Designing a minibinder for a Gemmatimonadota aspartyl protease

A phenylalanine stands out on this aspartyl protease from Gemmatimonadota, on a strand in a site that offers both nonpolar side chains and a positively charged lysine and arginine. The starting design, a 65-residue minibinder, meets this surface with its strands and loops. Nothing here has been tested at the bench: all structures and changes in binding are computed predictions.

Target sequence: MEEVGIFRTTIGIESLTEPGRIAHLPDTLVDTGSEFTWAPRAVVESLGIVPKRRQQFKVADGRLIERDVGFAIIHAAGVTAPDFVVFAEPTDTTLLGVRSLEGLNLRVDVARKRLVDAGPIITAALAA

Starting binder sequence: MEVDVQVLYDEQDDELLIYIPGDVKTFKPSEIKKELLSFFRRPGRSRYEKVEVDENYRIIRKVER

The predicted pose of the binder on its target:
Amino acid sequence: MEEVGIFRTTIGIESLTEPGRIAHLPDTLVDTGSEFTWAPRAVVESLGIVPKRRQQFKVADGRLIERDVGFAIIHAAGVTAPDFVVFAEPTDTTLLGVRSLEGLNLRVDVARKRLVDAGPIITAALAA
Amino acid sequence: MEVDVQVLYDEQDDELLIYIPGDVKTFKPSEIKKELLSFFRRPGRSRYEKVEVDENYRIIRKVER
């Protein structure tokens, strides 16, 4: 299910080894139903990002698939954060997942269909 | 010197990625003082932390509170 609070936006994927080298993905689906961010393998590889491991994902029809995963620097809505990126195959959707949104401290403004600052970070760690 | 960083912990490979805008560093847990590891070995998404670093950008301590 990819439609609730969903819209497309431009994100950037930045190289780990060449700071400032950014590839832009203009039709990235903002998908609060997906945990991980997925970006085309060709784009991720062009930035010199190497896979750390293969990881299993369960797709909606119950099949298990495997994809490579690596570290990336994600840019969205003027902010940046490190996260994992899944190396997407050509038939996979390019999407910005909830891990990246939380690391970027962004939330979805459903009414305006844009990413906005989520405000002060909420913690369960009270007076430690 | 005190800097703001973002920390991502990869629990599967036990690896820390520390991002300072314009620079990226990765560390093994053995490179971090033991008393600091509990702050950085937190699974999930990246976190903002304020840290003190030496002249080689090694983390000396967590700054706050």

That phenylalanine is target Phe71, and the charged pair is target Lys52 and Arg53. All mutations are in the binder, and each mutant is made from, and compared with, the running best, which at first is the starting design.

1. What happens on changing Asp10 to Glu and Leu17 to Phe? Asp10, on the first strand, forms salt bridges with target Lys52 and Arg53 and touches Phe71 and Phe84; Leu17, on the second, lies against target Leu16, Phe71 and Pro82. The mutant is predicted to bind far worse and cannot be placed reliably. Both side chains grow, so crowding is a possible cause.

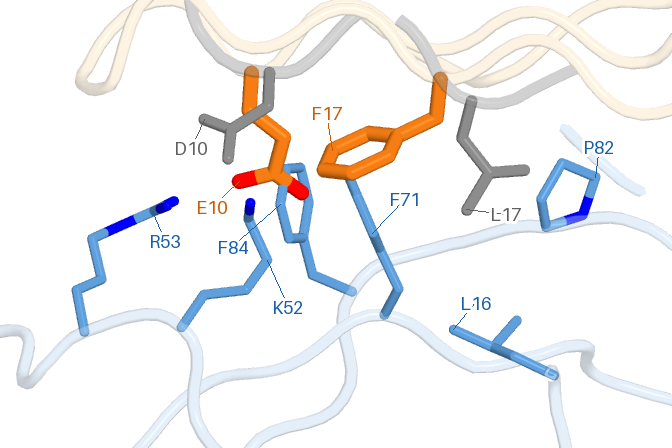
Asp10 to Glu and Leu17 to Phe, overlaid on the earlier pose near target Lys52, Arg53 and Phe71, with old side chains gray, new ones orange and target residues blue. Each close-up shows one of several predicted models, with close polar atoms joined by dashes; the description keeps to bonds found in a majority of the models.

2. How about Gln6 to Trp with Tyr48 to Arg? Gln6, on the first strand, hydrogen-bonds to the backbone of target Thr80 and touches Ala81 and Pro82, while Tyr48, on the fourth, meets target Ile121. Predicted binding is about the same, so the starting design stays. Trp6 keeps the packing without the hydrogen bond, and Arg48 finds no lasting partner. The binder shifts, gaining some contacts and losing others, which may cancel out.

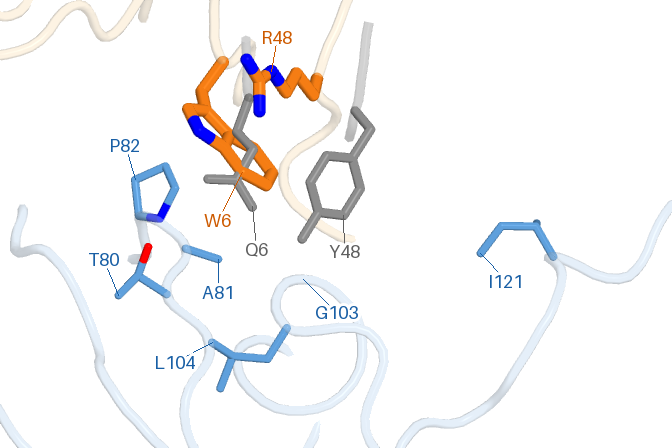
Gln6 to Trp and Tyr48 to Arg, with target Thr80, Ala81, Pro82 and Ile121.

3. What do Leu8 to Phe and Glu15 to Pro do? Leu8, on the first strand, rests against target Phe71, Pro82, Asp83 and Phe84; Glu15, on the second, pairs with target Lys52 and touches Phe71. Far worse binding is predicted, with no dependable structure of the complex. Proline removes a charge and may disrupt the strand, though the larger ring could also be responsible.

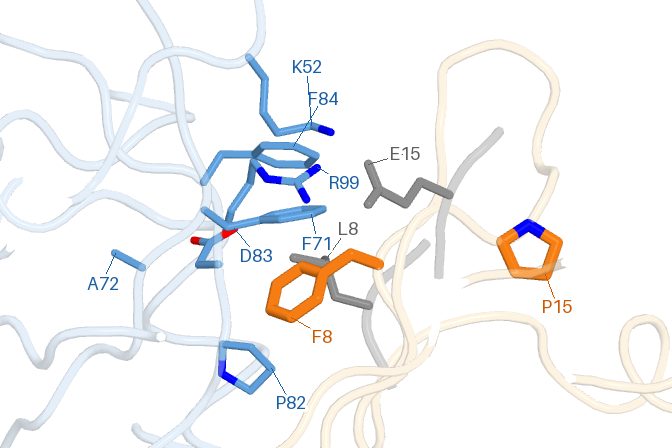
Leu8 to Phe and Glu15 to Pro on the earlier pose, beside target Lys52, Phe71 and Phe84.

4. Where do Leu17 to Val and Tyr19 to Trp lead? Leu17 touches target Leu16, Phe71 and Pro82, and Tyr19, on the same strand, contacts target Ile73, Thr80 and Pro82, hydrogen-bonding to Thr80. This pair is predicted to bind worse, and its placement is uncertain. Shrinking one side chain while enlarging its neighbor may spoil the fit to this largely nonpolar patch.

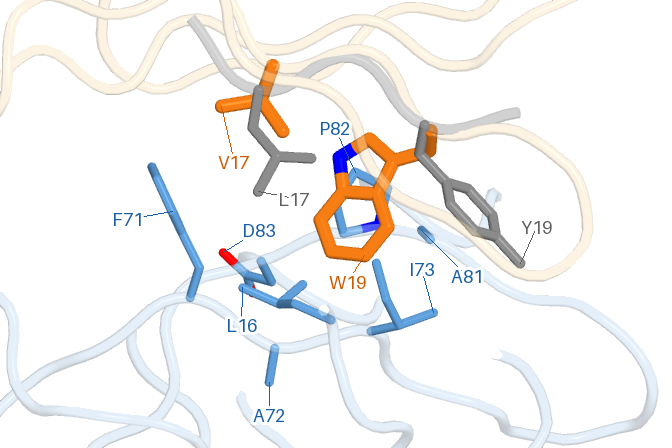
Leu17 to Val and Tyr19 to Trp on the earlier pose, near target Leu16, Phe71, Ile73 and Pro82.

5. What follows from Asp10 to Ile and Glu15 to Trp? Both acids form salt bridges with target Lys52 and touch Phe71, and Asp10 also reaches target Arg53 and Phe84. The mutant is predicted to bind far worse. Its contacts are unclear, but neither new side chain can form a salt bridge, so lost charge pairing is a likely reason.

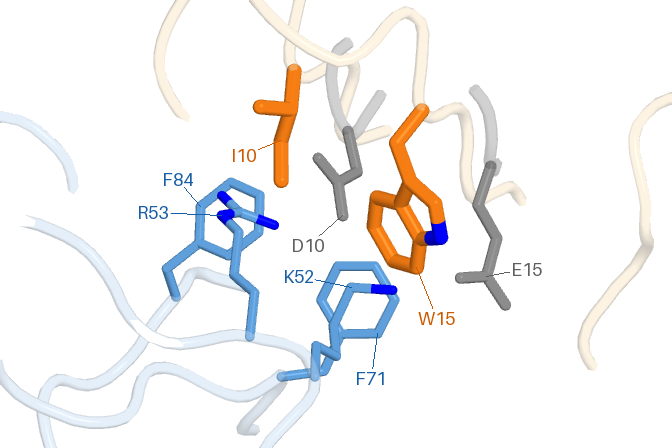
Asp10 to Ile and Glu15 to Trp on the earlier pose, with target Lys52, Arg53, Phe71 and Phe84.

6. How does Gln6 to Trp fare alongside Tyr19 to Phe? Both old residues hydrogen-bond to target Thr80 and touch Pro82. The mutant is predicted to bind better and becomes the running best. Both hydrogen bonds go: Trp6 covers target Ala81 and Pro82, and Phe19 settles against target Leu16, Phe71 and Pro82. Binder Leu8 loses some packing, while binder Gln12 and Arg45 gain some. Aromatic contact may suit this patch more than polar bonds do, although neither mutation is tried alone.

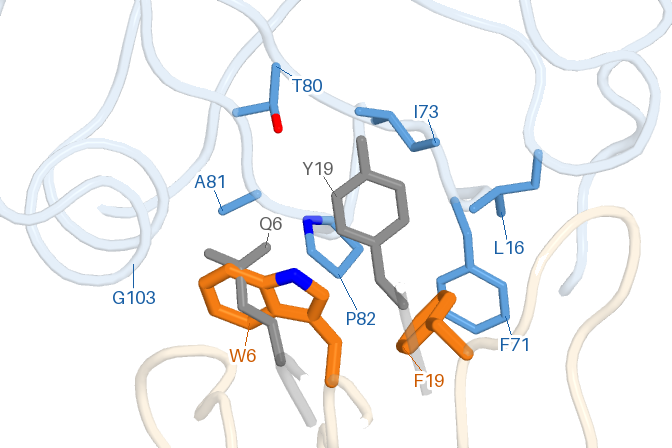
Gln6 to Trp and Tyr19 to Phe, with target Leu16, Phe71, Thr80, Ala81 and Pro82.

7. With Trp6 and Phe19 carried forward, what of Leu17 to Trp and Arg45 to Leu? Leu17 now touches only target Phe71, and Arg45, in a loop, lies along the target's helical Glu102 and Gly103. Binding is predicted to be far worse, with no clear docking position. Tryptophan may be too large, or leucine may be a poor neighbor for the target's glutamate.

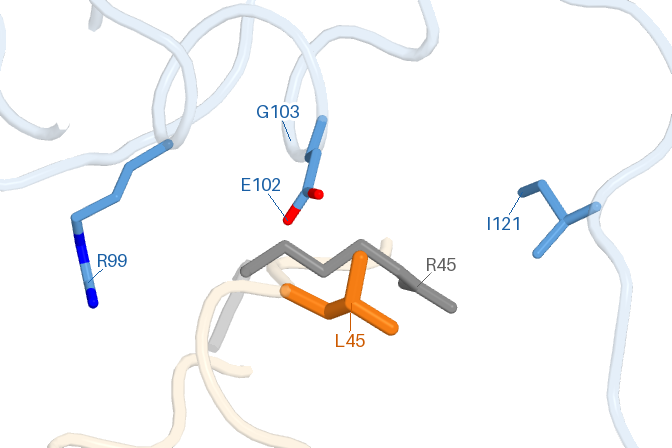
Arg45 to Leu, with target Arg99, Glu102 and Gly103.

8. And if Leu17 to Trp comes with Leu8 to Val? In the running best, Leu17 contacts target Phe71 and Leu8 contacts target Phe84. This mutant is also predicted to bind far worse and lacks a trustworthy pose. The recurring tryptophan invites suspicion, but the shorter valine could lose packing too.

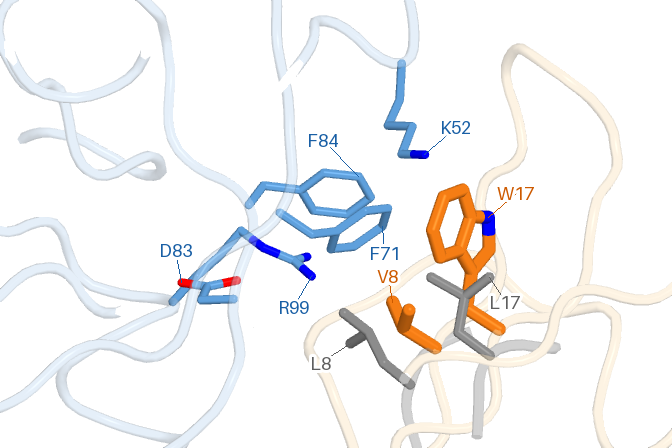
Leu8 to Val and Leu17 to Trp, with target Phe71 and Phe84.

9. What comes of Leu17 to Ala and Ser46 to Lys? Leu17 leans on target Phe71, while Ser46, in a loop, touches target Pro82 and hydrogen-bonds to its backbone. The prediction is far worse binding, with the interface unresolved. Alanine may leave a gap, and a long lysine is unlikely to reproduce serine's close hydrogen bond.

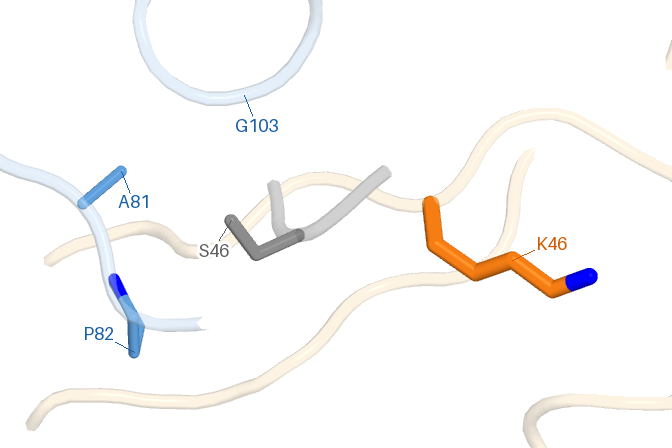
Ser46 to Lys on the earlier pose, near target Ala81, Pro82 and Gly103.

10. What is the effect of two loop mutations, Gln12 to Val and Glu64 to Arg? Gln12 touches target Arg53 and Gln55, whereas Glu64 has no consistent contact with the target. Predicted to bind better, this mutant becomes the running best. Val12 rests against target Arg53, perhaps on the nonpolar stretch of its side chain, and Arg64 makes no lasting contact. The contacts do not really explain the gain.

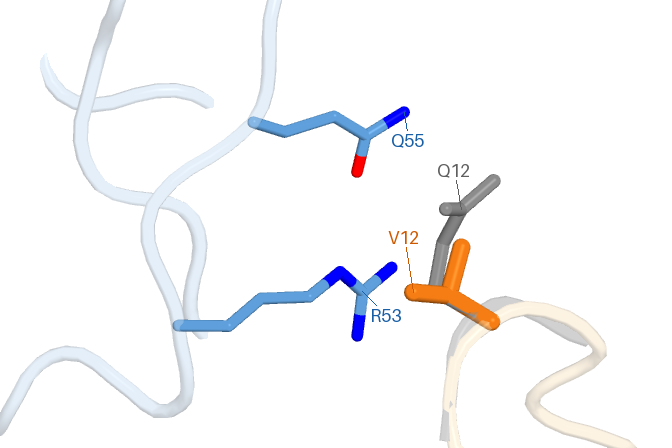
Gln12 to Val, with target Arg53 and Gln55.

11. With Val12 and Arg64 in place, how do Val12 to Tyr and Gly22 to Val perform? Val12 touches target Arg53, and Gly22, in a loop, makes a backbone-to-backbone hydrogen bond with target Leu16. The mutant is predicted to bind far worse, and no convincing complex emerges. Glycine allows backbone angles that valine resists, so the loop may distort; tyrosine's bulk could also matter.

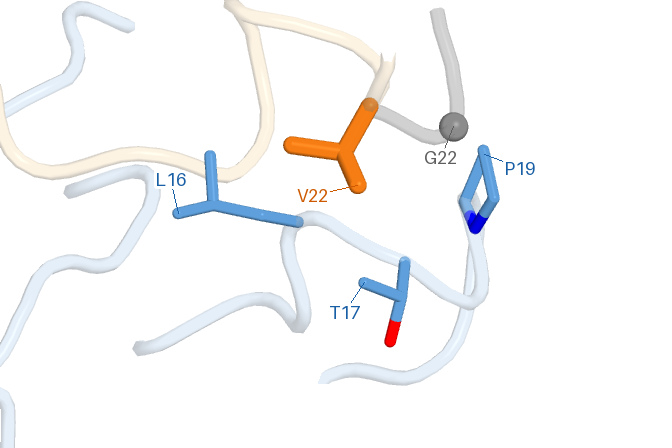
Gly22 to Val on the earlier pose, beside target Leu16, Thr17 and Pro19.

12. What about Leu17 to Ile with Gly22 to Pro? Leu17 meets target Phe71, and Gly22 bonds to the backbone of target Leu16. Far worse binding is predicted, without a reliable view of the contacts. Isoleucine keeps leucine's size, whereas proline restricts the backbone and lacks an amide hydrogen, making it the likelier cause on chemical grounds.

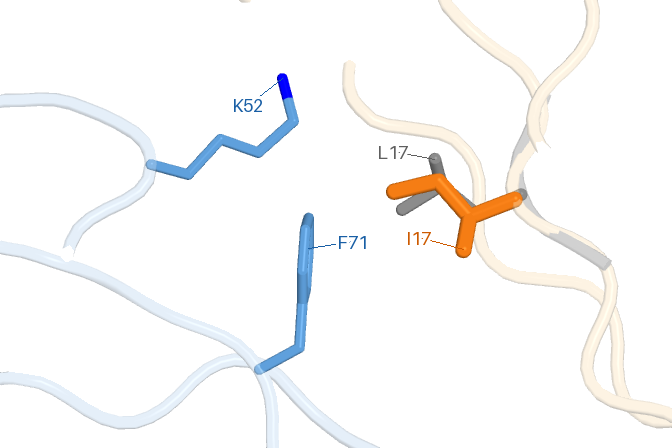
Leu17 to Ile, with target Lys52 and Phe71.

13. How does the binder respond to Asp10 to Asn and Val24 to Asn? Asp10 bridges target Lys52 and Arg53 and touches Phe84; Val24, on the third strand, contacts target Leu16. It is predicted to bind far worse and finds no settled position. Asparagine removes a charge at one site and puts a polar group against leucine at the other, and either could be costly.

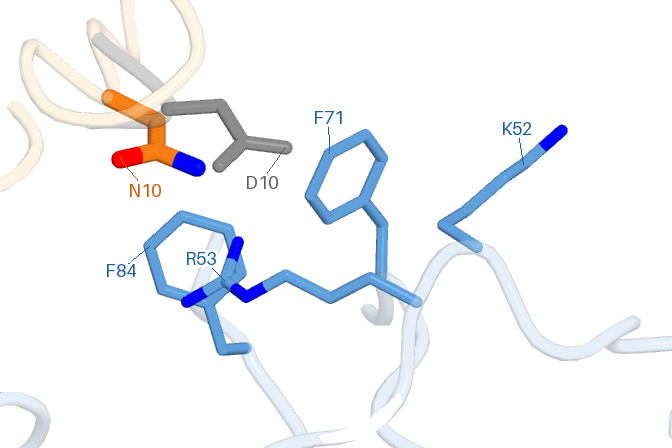
Asp10 to Asn, with target Lys52, Arg53 and Phe84.

14. What results from Gly22 to Met and Gly44 to Tyr? These loop glycines hydrogen-bond through their backbones to target Leu16 and Arg99, respectively. Binding is predicted to be far worse, with the arrangement left uncertain. One or both loops may need glycine's flexibility or lack room for a side chain.

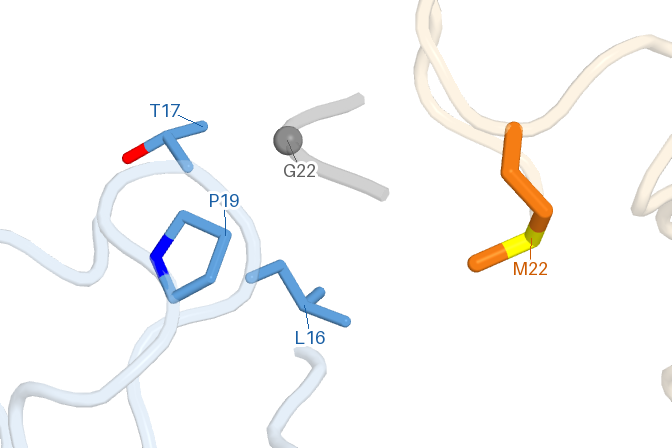
Gly22 to Met on the earlier pose, near target Leu16, Thr17 and Pro19.

15. What if Trp6 to Gln and Val12 to Gln restore two starting residues? Trp6 covers target Ala81 and Pro82, and Val12 touches target Arg53. The mutant is predicted to bind far worse and has no credible pose, even though it retains Phe19 and Arg64. At least one of Trp6 and Val12 therefore seems important here, plausibly through nonpolar packing.

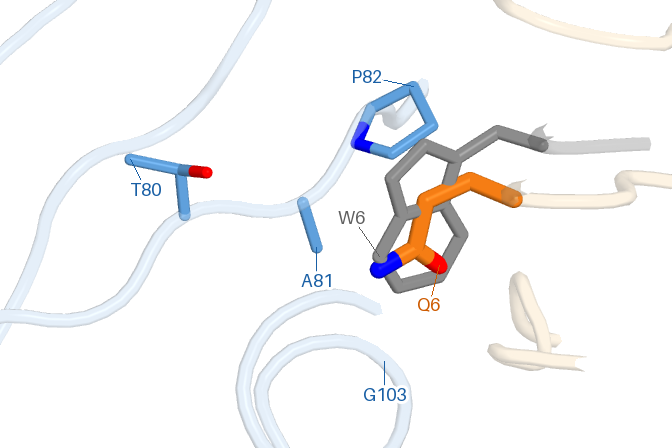
Trp6 to Gln, with target Thr80, Ala81 and Pro82.

16. How do Pro21 to Glu and Val24 to Ala turn out? Pro21, in a loop, has no regular partner on the target, while Val24 sits against target Leu16. This pair is predicted to bind far worse, with no firm placement. Alanine may fall short of the target's leucine, or losing proline may loosen the loop that carries binder Gly22.

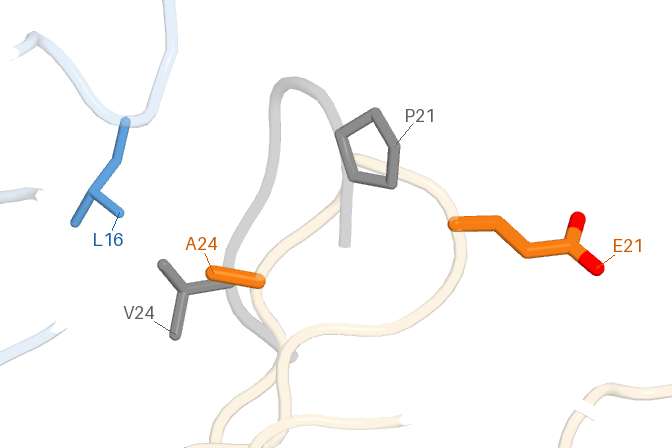
Pro21 to Glu and Val24 to Ala on the earlier pose, with target Leu16.

17. What happens when Leu17 to Ile is paired with Thr26 to Glu? Leu17 touches target Phe71, and Thr26, on the third strand, makes no sustained contact. The mutant is predicted to bind better and takes over as the running best. Ile17 stays against target Phe71, while Glu26 only grazes target Lys52 and Phe71. Extra negative charge near the lysine may help, but the credit cannot be divided. Isoleucine appears to fit, which points further to Pro22 as the problem in mutant 12.

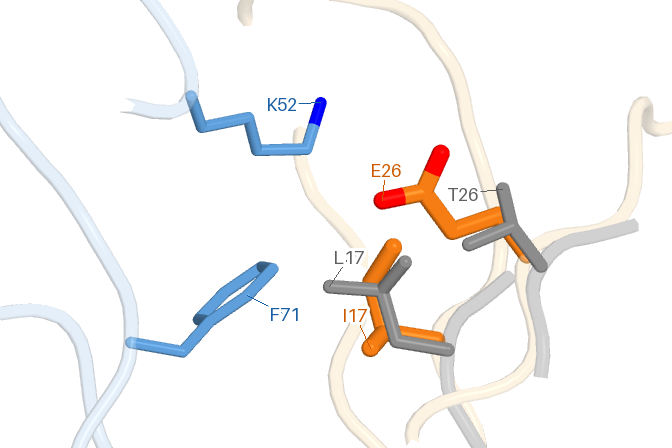
Leu17 to Ile and Thr26 to Glu, with target Lys52 and Phe71.

18. From there, what do Phe19 to Trp and Glu26 to Asp bring? Phe19 lies against target Leu16, Phe71 and Pro82, and Glu26 just brushes target Lys52 and Phe71. The mutant is predicted to bind far worse, and its contacts cannot be trusted. Both mutants carrying Trp19 lose ground, suggesting that the ring is too large, though each has a second mutation, here a shorter acid.

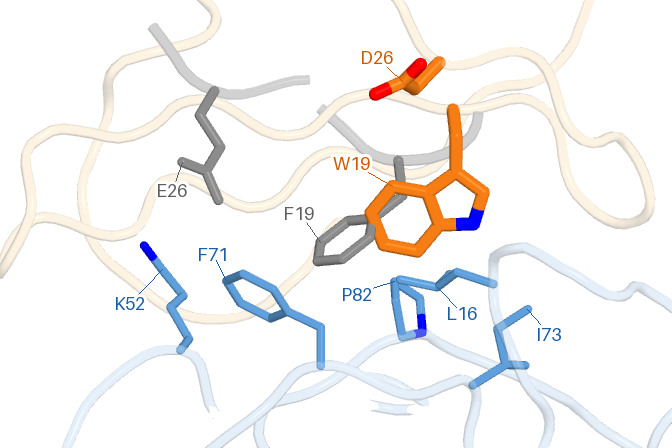
Phe19 to Trp and Glu26 to Asp, with target Leu16, Lys52, Phe71 and Pro82.

The best design overall is mutant 17, which has a confidently modelled interface and is predicted to bind far better than the start. It carries Gln6 to Trp, Gln12 to Val, Leu17 to Ile, Tyr19 to Phe, Thr26 to Glu and Glu64 to Arg.

Final binder sequence: MEVDVWVLYDEVDDELIIFIPGDVKEFKPSEIKKELLSFFRRPGRSRYEKVEVDENYRIIRKVRR

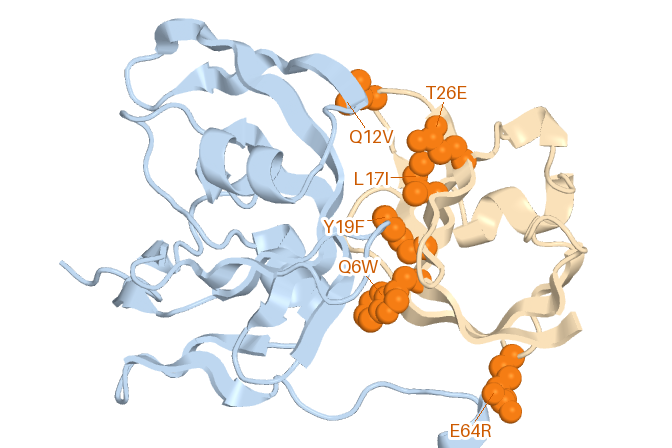
The whole final complex, with the target pale blue, the binder pale orange and side chains that differ from the start as orange spheres.

For this target, the predictions favor a closely fitted nonpolar face on the binder's strands. That means Trp6 over target Ala81 and Pro82, Phe19 against target Leu16, Phe71 and Pro82, and medium-sized aliphatic side chains nearby: Leu8 at target Phe84, Ile17 or Leu17 at target Phe71, and Val24 at target Leu16 and Phe71.

Beside that face, they favor acids. Binder Asp10 and Asp13 pair with target Lys52 and Arg53, and binder Glu15 with Lys52, while binder Val12 packs against the arginine and Glu26 sits at the fringe. In the loops, they favor keeping the small Gly22, Gly44 and Ser46, which hydrogen-bond to target Leu16, Arg99 and Pro82, respectively.

Because the mutations come in pairs, warnings about single positions remain inferences. Still, the predictions favor designs that avoid removing the acids at binder positions 10 and 15, putting an aromatic or a smaller residue at 17, enlarging 19 to tryptophan, making 24 smaller or polar, or replacing the glycine at 22.